Target, the PSB27-1 protein from Suessiales: MSPDLLIGMDNVNDKKEDYKTFYMKSKYRQDTYQVMKHMKISASLDKGTPNMEKWNSRVKKEMNDWLALYRRQNLSVGRQSYYSLYSAINTLASHFTSYGPKFPFPNKRRPRFYELCNQVEKYLEKGK

Starting minibinder: MSDRRERFNWVLAVSDNFLDLFFGGDSEDDLKKLFAEFFPDIDPEDIDIDEIIDELNDELLEIVDRE

A model of the two together, with the target as the first chain:
């Protein structure tokens, strides 16, 4: 967040709620983009990748944390980007649950998964 | 319109329950119980988790993308 923006918010009305709302929207965008990038890495790992289990387990935790934080907030549950990432999470989490974090995400399912991620990016760019 | 909202709510509720199991450290018995609750018409021998999740995602996003 730029210093100029912070100065402007302090001067406008000194409202914590307005700053908190702006902060949470920026955080949502950053968190969503970051967890999605990590999910794409997990989805691309092939058999024999060193530390595949550690990577997938970290991403599983990140997906869970993202859901725990954002499923309770009005700012996110009204957004199309939320449901696009939610769907991508559902896809990847179902795989980890069914086959474990040592088993690569099937090539057959990768195109649809990446399409979901592209939808997240498109909606985020539109503020949706 | 109420039909579309009711379908959205159902798909979301089902998906939330699966996610809670996926992250909750559940057993296979809990997953089978969830299937029986939400998909009574599916033969247990024909259950394909990947296909069901893909169908839930497709239904959810079809509704969301039209809004």
């Amino acid at each position: 967040m730029s210093p100029d923006l912070l100065i402007g918010m302090d001067n406008v009305n000194d409202k914590k709620e307005d700053y908190k709302t702006f902060y949470m929207k920026s955080k949502y965008r950053q968190d969503t983009y970051q967890v999605m990038k990590h999910m794409k890495i997990s989805a691309s790992l092939d058999k024999g990748t060193p530390n595949m289990e550690k990577w997938n387990s970290r991403v599983k935790k990140e997906m869970n944390d993202w859901l725990a934080l954002y499923r309770r907030q009005n700012l996110s549950v009204g957004r199309q980007s939320y449901y696009s990432l939610y769907s991508a999470i559902n896809t990847l989490a179902s795989h980890f649950t069914s086959y474990g974090p040592k088993f690569p995400f099937p090539n057959k399912r990768r195109p649809r998964f990446y399409e979901l991620c592209n939808q997240v990016e498109k909606y985020l760019e539109k503020g949706k | 319109m109420s039909d579309r909202r009711e379908r959205f709510n159902w798909v979301l509720a089902v998906s939330d329950n699966f996610l809670d199991l996926f992250f909750g450290g559940d057993s296979e018995d809990d997953l089978k119980k969830l299937f029986a609750e939400f998909f009574p018409d599916i033969d247990p021998e024909d259950i394909d988790i990947d296909e069901i999740i893909d169908e839930l995602n497709d239904e959810l996003l079809e509704i969301v993308d039209r809004e």

All structures and outcomes described here were predicted by computation and judged at the binding interface, not measured.

## Candidate 1

The swaps F8S, D20E and L61S were together predicted to be harmless but no help, so the starting binder remained the working design. Binder Phe8 and Leu61 had both rested against target Tyr83, with Leu61 also meeting Ser87, and the small serines kept none of this packing. Binder Glu20 lost the salt bridge from Asp20 to target Arg71. These contacts may have been dispensable, or offset by shifts such as binder Phe18 settling against target Ala93 and Ser94.

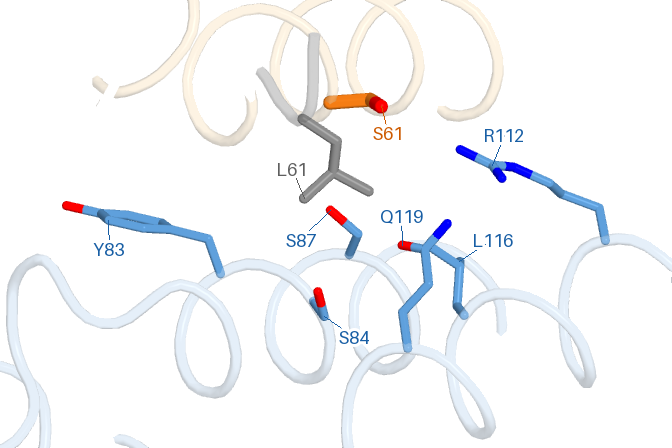
L61S, with the old side chain in gray, the new one in orange and target residues, including Tyr83, Ser87 and Arg112, in blue. Throughout, dashed lines are the polar contacts of just the one model drawn; the description keeps to bonds found in a majority of the models.

## Candidate 2

S15Q, I53V and R66S were expected to make no real difference and were not kept. Binder Gln15 lay against target Tyr86 as serine had, and binder Val53 preserved isoleucine's contact with target Asn90 despite being one carbon smaller. Binder loop position 66 had no lasting contact in either form.

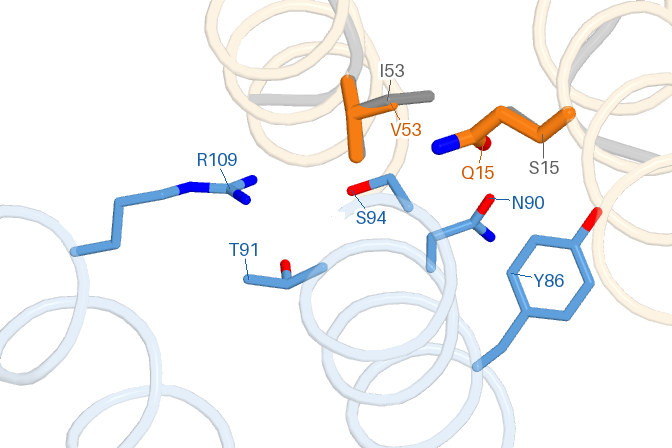
I53V and S15Q near target Tyr86, Asn90 and Ser94.

## Candidate 3

Combining D16I, I53N and V64T was predicted to be very harmful, and the candidate was dropped. It could not be placed reliably on the target. In the working design, Asp16 formed a salt bridge with target Arg71 and hydrogen-bonded to Tyr86, neither of which an isoleucine side chain can do. The other swaps put polar groups where the binder had packed against target Asn90, Gln80 and Tyr83, so any of the three could have contributed.

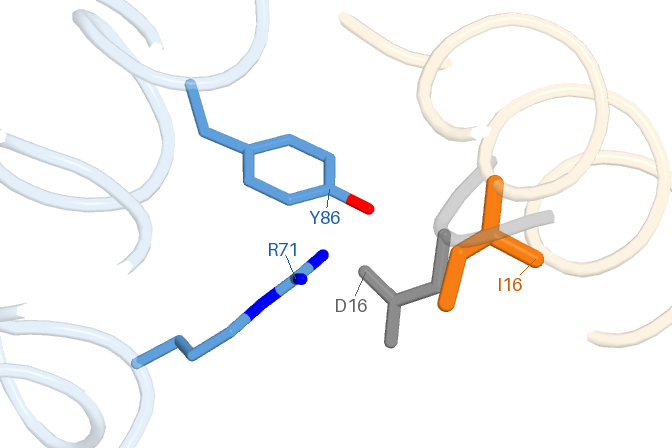
D16I, overlaid on the earlier design's pose, beside target Arg71 and Tyr86.

## Candidate 4

F18N, V64I and E67I were expected to hurt badly and were discarded. Binder Asn18 gained a hydrogen bond to target Asn90, Ile64 retained valine's packing against target Gln80 and Tyr83, and Ile67 gave up only a glancing contact with target Gln80. Elsewhere, binder Leu19 and Phe23 came away from target Asn90 and Ala93, respectively. These modest changes did not explain so large a setback.

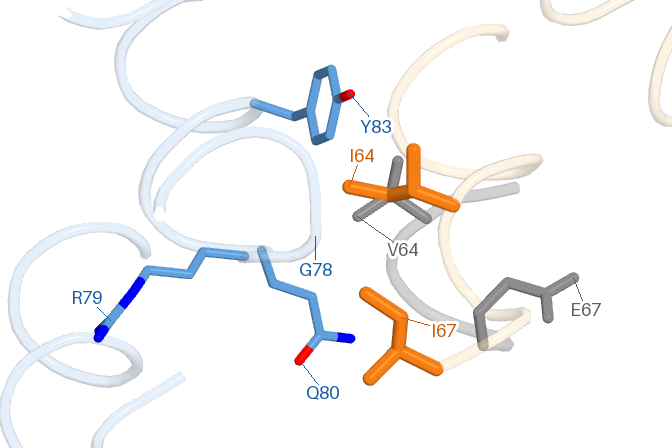
V64I and E67I near target Arg79, Gln80 and Tyr83.

## Candidate 5

The set F22D, I49L and N57T was predicted to be severely harmful and was rejected. No dependable bound arrangement emerged. Binder Phe22 had covered target Ala93, Ser94 and Thr97, a patch probably ill suited to a small, charged aspartate. Binder Asn57 had hydrogen-bonded to target Ser87 and Thr91, which the shorter threonine might not reach. Binder Ile49 had only grazed the target, although its swap could not be cleared of blame.

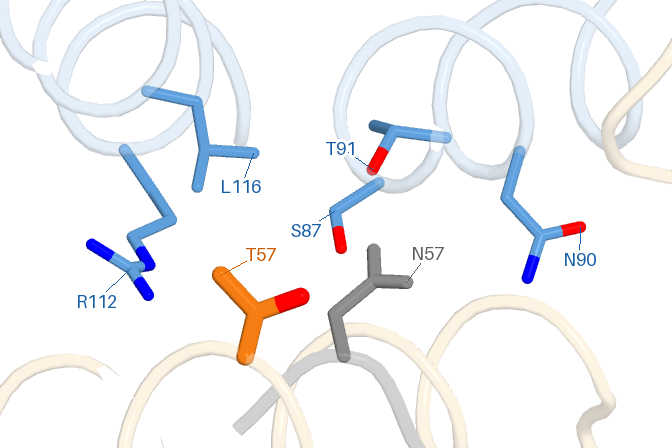
N57T, superimposed on the earlier design's pose, with target Ser87, Asn90 and Thr91.

## Candidate 6

F22R, D58H and V64I were expected to hurt considerably, leaving the working design unchanged. Binder Arg22 touched only target Thr97, losing phenylalanine's packing with Ala93 and Ser94 as well as the backbone hydrogen bonds to Lys60 and Thr97. Binder His58 lost the aspartate's salt bridge to target Arg112, while binder Ile64 packed much as valine had. The missing aromatic cover and charge pair were both plausible causes.

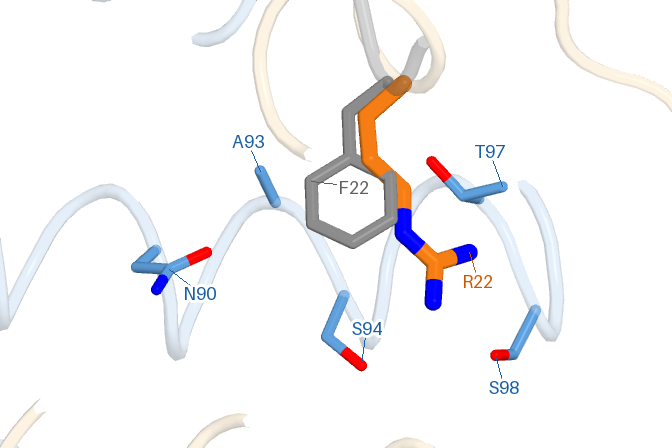
F22R facing target Ala93, Ser94 and Thr97.

## Candidate 7

Together, L12Y, D26I and I53M were predicted to be harmful and were not retained. Binder Leu12 had met only target Tyr86, whereas Tyr12 also reached target Tyr83 and Tyr82, hydrogen-bonding to the latter. Binder Met53 leaned on target Ser94 instead of Asn90, and binder position 26 still just brushed target Thr97. The contacts offered no clear reason for the decline, but showed that touching more of the target did not guarantee improvement.

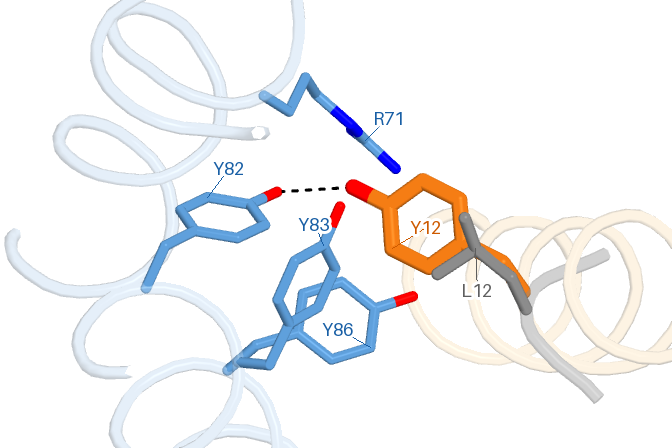
L12Y among target Tyr82, Tyr83 and Tyr86.

## Candidate 8

L12K, L19M and L61R were expected to hurt greatly and were set aside. The binder's position on the target became uncertain. Its three leucines had collectively covered target Leu67, Tyr83, Tyr86, Ser87 and Asn90. Two now carried positive charges, possibly a poor match for a site bordered by target Arg71 and Arg112. Since serine had been tolerated at binder position 61 in candidate 1, simply losing that leucine was an unlikely explanation.

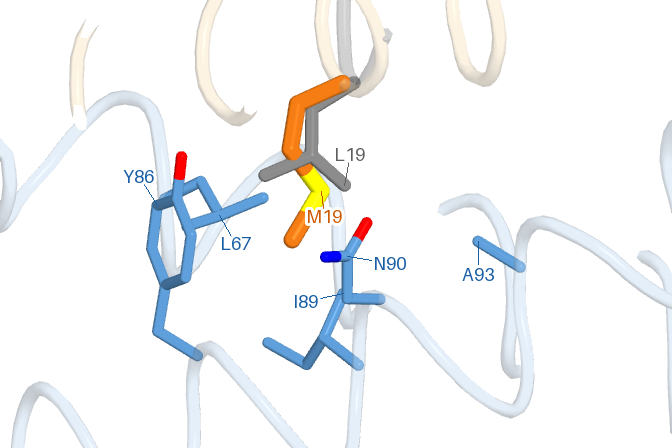
L19M near target Leu67, Tyr86 and Asn90.

## Candidate 9

L21Y, D50E and D65N were predicted to be helpful, and all three entered the working design. Binder Tyr21 reached target Thr97, where leucine had made no lasting contact. Binder Glu50 kept the salt bridge to target Arg109 and added packing against Ser94, plausibly through its extra methylene. Binder Asn65 maintained the hydrogen bond to target Tyr123 and added one to Gln80, consistent with an amide's ability to both donate and accept. Meanwhile, binder Val64 lost its backbone hydrogen bond to that glutamine. No single swap could be credited.

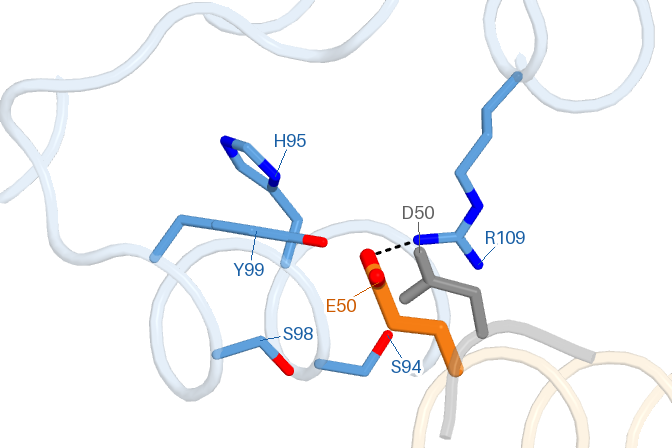
D50E beside target Ser94, His95 and Arg109.

## Candidate 10

The swaps G24A, E28A and K32R were expected to help and were carried into the working design. None of these binder positions had steadily touched the target, and afterwards only Ala28 grazed target Thr97. Nearby, binder Phe18 settled onto target Ala93 and Ser94, while binder Phe22 shifted from target Ser94 and Thr97 toward Lys60. Alanine favors helices more than glycine does, so an indirect effect on the binder's shape was possible, but direct contacts did not account for the gain.

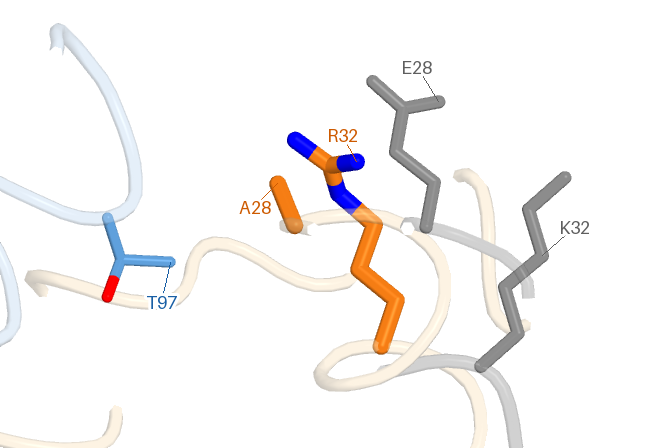
E28A and K32R with target Thr97, the old binder overlaid on the new pose.

## Candidate 11

F22L, F23L and N65D were predicted to be strongly harmful and were not adopted. Binder Phe23 had spanned target Lys60, Met63, Asn64 and Leu67, of which leucine reached only Asn64. Binder Leu22 traded packing against target Lys60 and Phe96 for Ser94 and Thr97, and binder Phe18 lost its recent contacts. The return to Asp65 removed the hydrogen bond to target Gln80. Leucine appeared too small to replace the ring at position 23, although that swap was not tested alone.

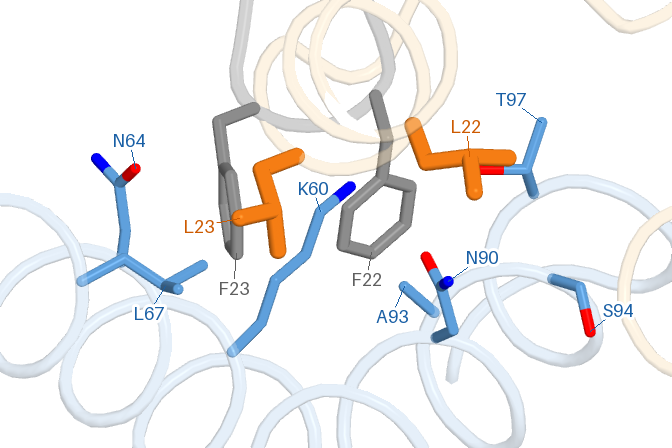
F22L and F23L against target Lys60, Asn64, Leu67, Ala93 and Thr97.

## Candidate 12

Introducing D20P, N57Y and L61F was expected to hurt severely, so the working design stood. The modelled complex was too uncertain to yield new contacts. Proline removed the binder acid that had paired with target Arg71 from position 20, and may have distorted the first helix. Binder Asn57 had hydrogen-bonded to target Ser87, Asn90 and Thr91, a network unlikely to accommodate tyrosine. Binder Phe61 added further bulk where leucine had met target Tyr83 and Ser87.

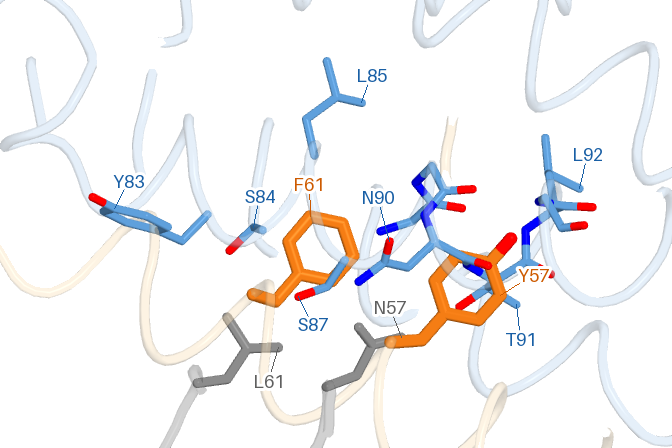
N57Y and L61F, placed on the earlier design's pose, with target Tyr83, Ser87, Asn90 and Thr91.

## Candidate 13

F22Y, L61G and N65Y were predicted to be highly harmful and went no further. No trustworthy placement was found. The swaps added a hydroxyl to the binder ring lying against target Lys60, Ala93 and Phe96, put a flexible glycine in the binder's third helix, and replaced the amide bonded to target Gln80 and Tyr123 with a large ring. Their separate effects could not be resolved.

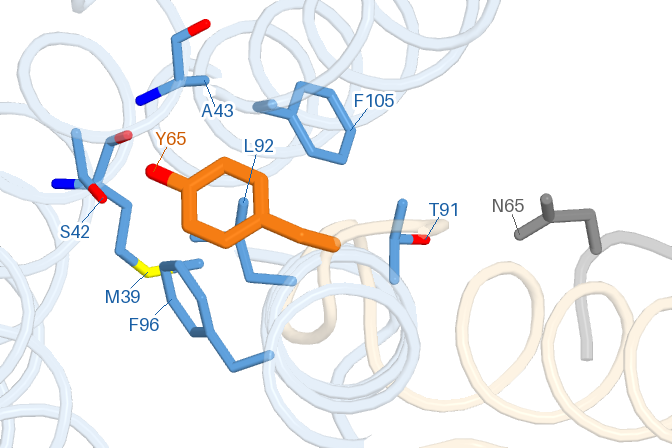
N65Y, overlaid on the earlier design's pose, with target residues including Met39, Leu92, Phe96 and Phe105.

## Candidate 14

With S15R, F23Y and A28V, the changes were expected to hurt substantially, and none was kept. The binder again lacked a reliable bound position. Its Phe23 had nestled against target Met63 and Leu67, where burying a tyrosine hydroxyl could be costly. Equally, a long, charged arginine might not have fitted where binder Ser15 met target Tyr86. Binder Ala28 had made only a faint contact with target Thr97.

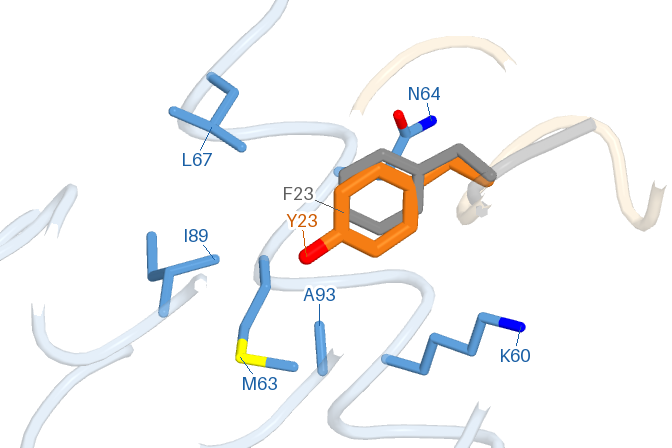
F23Y among target Lys60, Met63, Asn64 and Leu67.

## Candidate 15

F8V, F22R and E50R were predicted to be very harmful and were rejected. Binder Val8 lost the contact with target Tyr83, a loss tolerated in candidate 1. Binder Arg22 again reached only target Thr97, abandoning Lys60, Ala93 and Phe96. Binder Arg50 lay along target Ser94, Ser98, Tyr99 and Arg109, but replaced the salt bridge to Arg109 with two neighboring positive charges. Repulsion and the lost ring at position 22 were the likeliest causes.

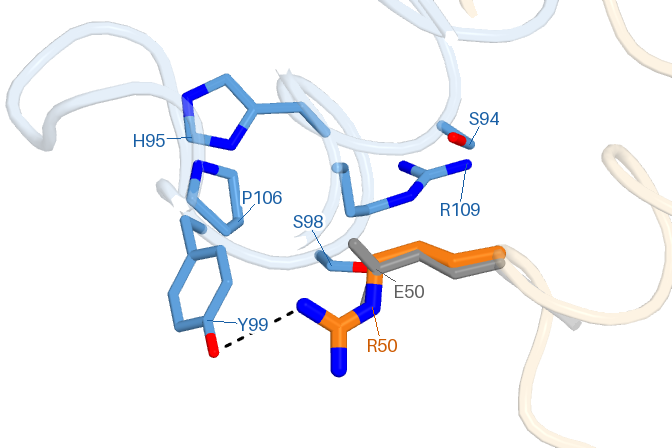
E50R beside target Ser94, Ser98, Tyr99 and Arg109.

## Candidate 16

F23S, I49S and D54W were expected to hurt a great deal, and the working design was retained. The complex could not be modelled with confidence. The serines removed most of the nonpolar surface that binder Phe23 had presented to target Met63 and Leu67, and binder Ile49 to target Ser94. Tryptophan could not reproduce the salt bridge from binder Asp54 to target Arg109. Each loss may have mattered.

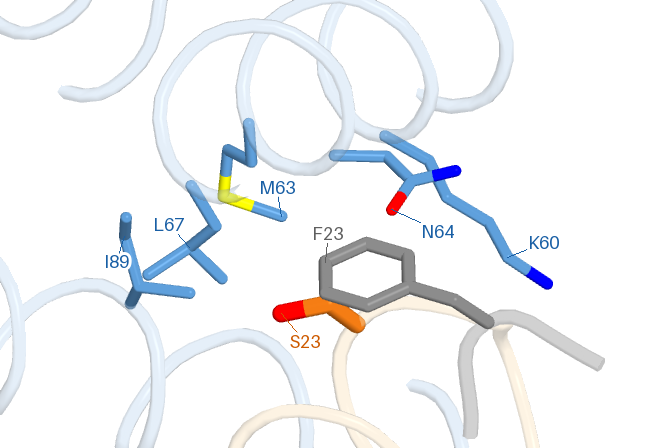
F23S, superimposed on the earlier design's pose, near target Lys60, Met63, Asn64 and Leu67.

## Final design and target preferences

The best design overall was candidate 10: MSDRRERFNWVLAVSDNFLDYFFAGDSADDLRKLFAEFFPDIDPEDIDIEEIIDELNDELLEIVNRE

It carried L21Y, G24A, E28A, K32R, D50E and D65N. Together these were predicted to be very helpful relative to the starting binder, and the interface was modelled with confidence.

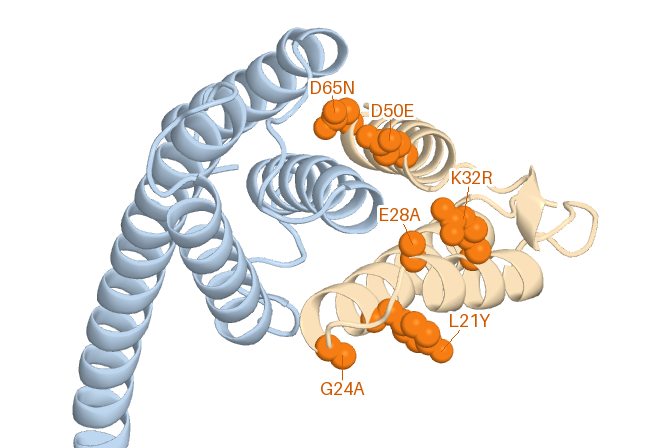
The whole final complex, with the target in pale blue, the binder in pale orange and side chains that differ from the start as orange spheres.

On the binder's first helix, the predictions favored phenylalanines at positions 18, 22 and 23. Phe18 covered target Ala93 and Ser94, Phe22 met target Lys60, Ala93 and Phe96, and Phe23 lay against target Lys60, Met63, Asn64 and Leu67. Every candidate that altered one of them fared much worse, though always with other swaps present. Binder Leu12 and Leu19 supplied nonpolar packing around target Tyr86, and binder Asp16 linked that tyrosine with target Arg71.

On the third helix, the predictions favored compact amides, with binder Asn57 bonding to target Ser87, Asn90 and Thr91, and binder Asn65 to target Gln80 and Tyr123. They also favored acids opposite arginines: binder Glu50 and Asp54 for target Arg109, and binder Asp58 for target Arg112.

Binder positions 8, 15, 20, 53 and 61 each tolerated one replacement, but other replacements there appeared in harmful sets. Overall, the predictions favored keeping the three phenylalanines, Asn57 and the acids, while avoiding positive charge near the target's arginines and new proline or glycine within the contacting helices.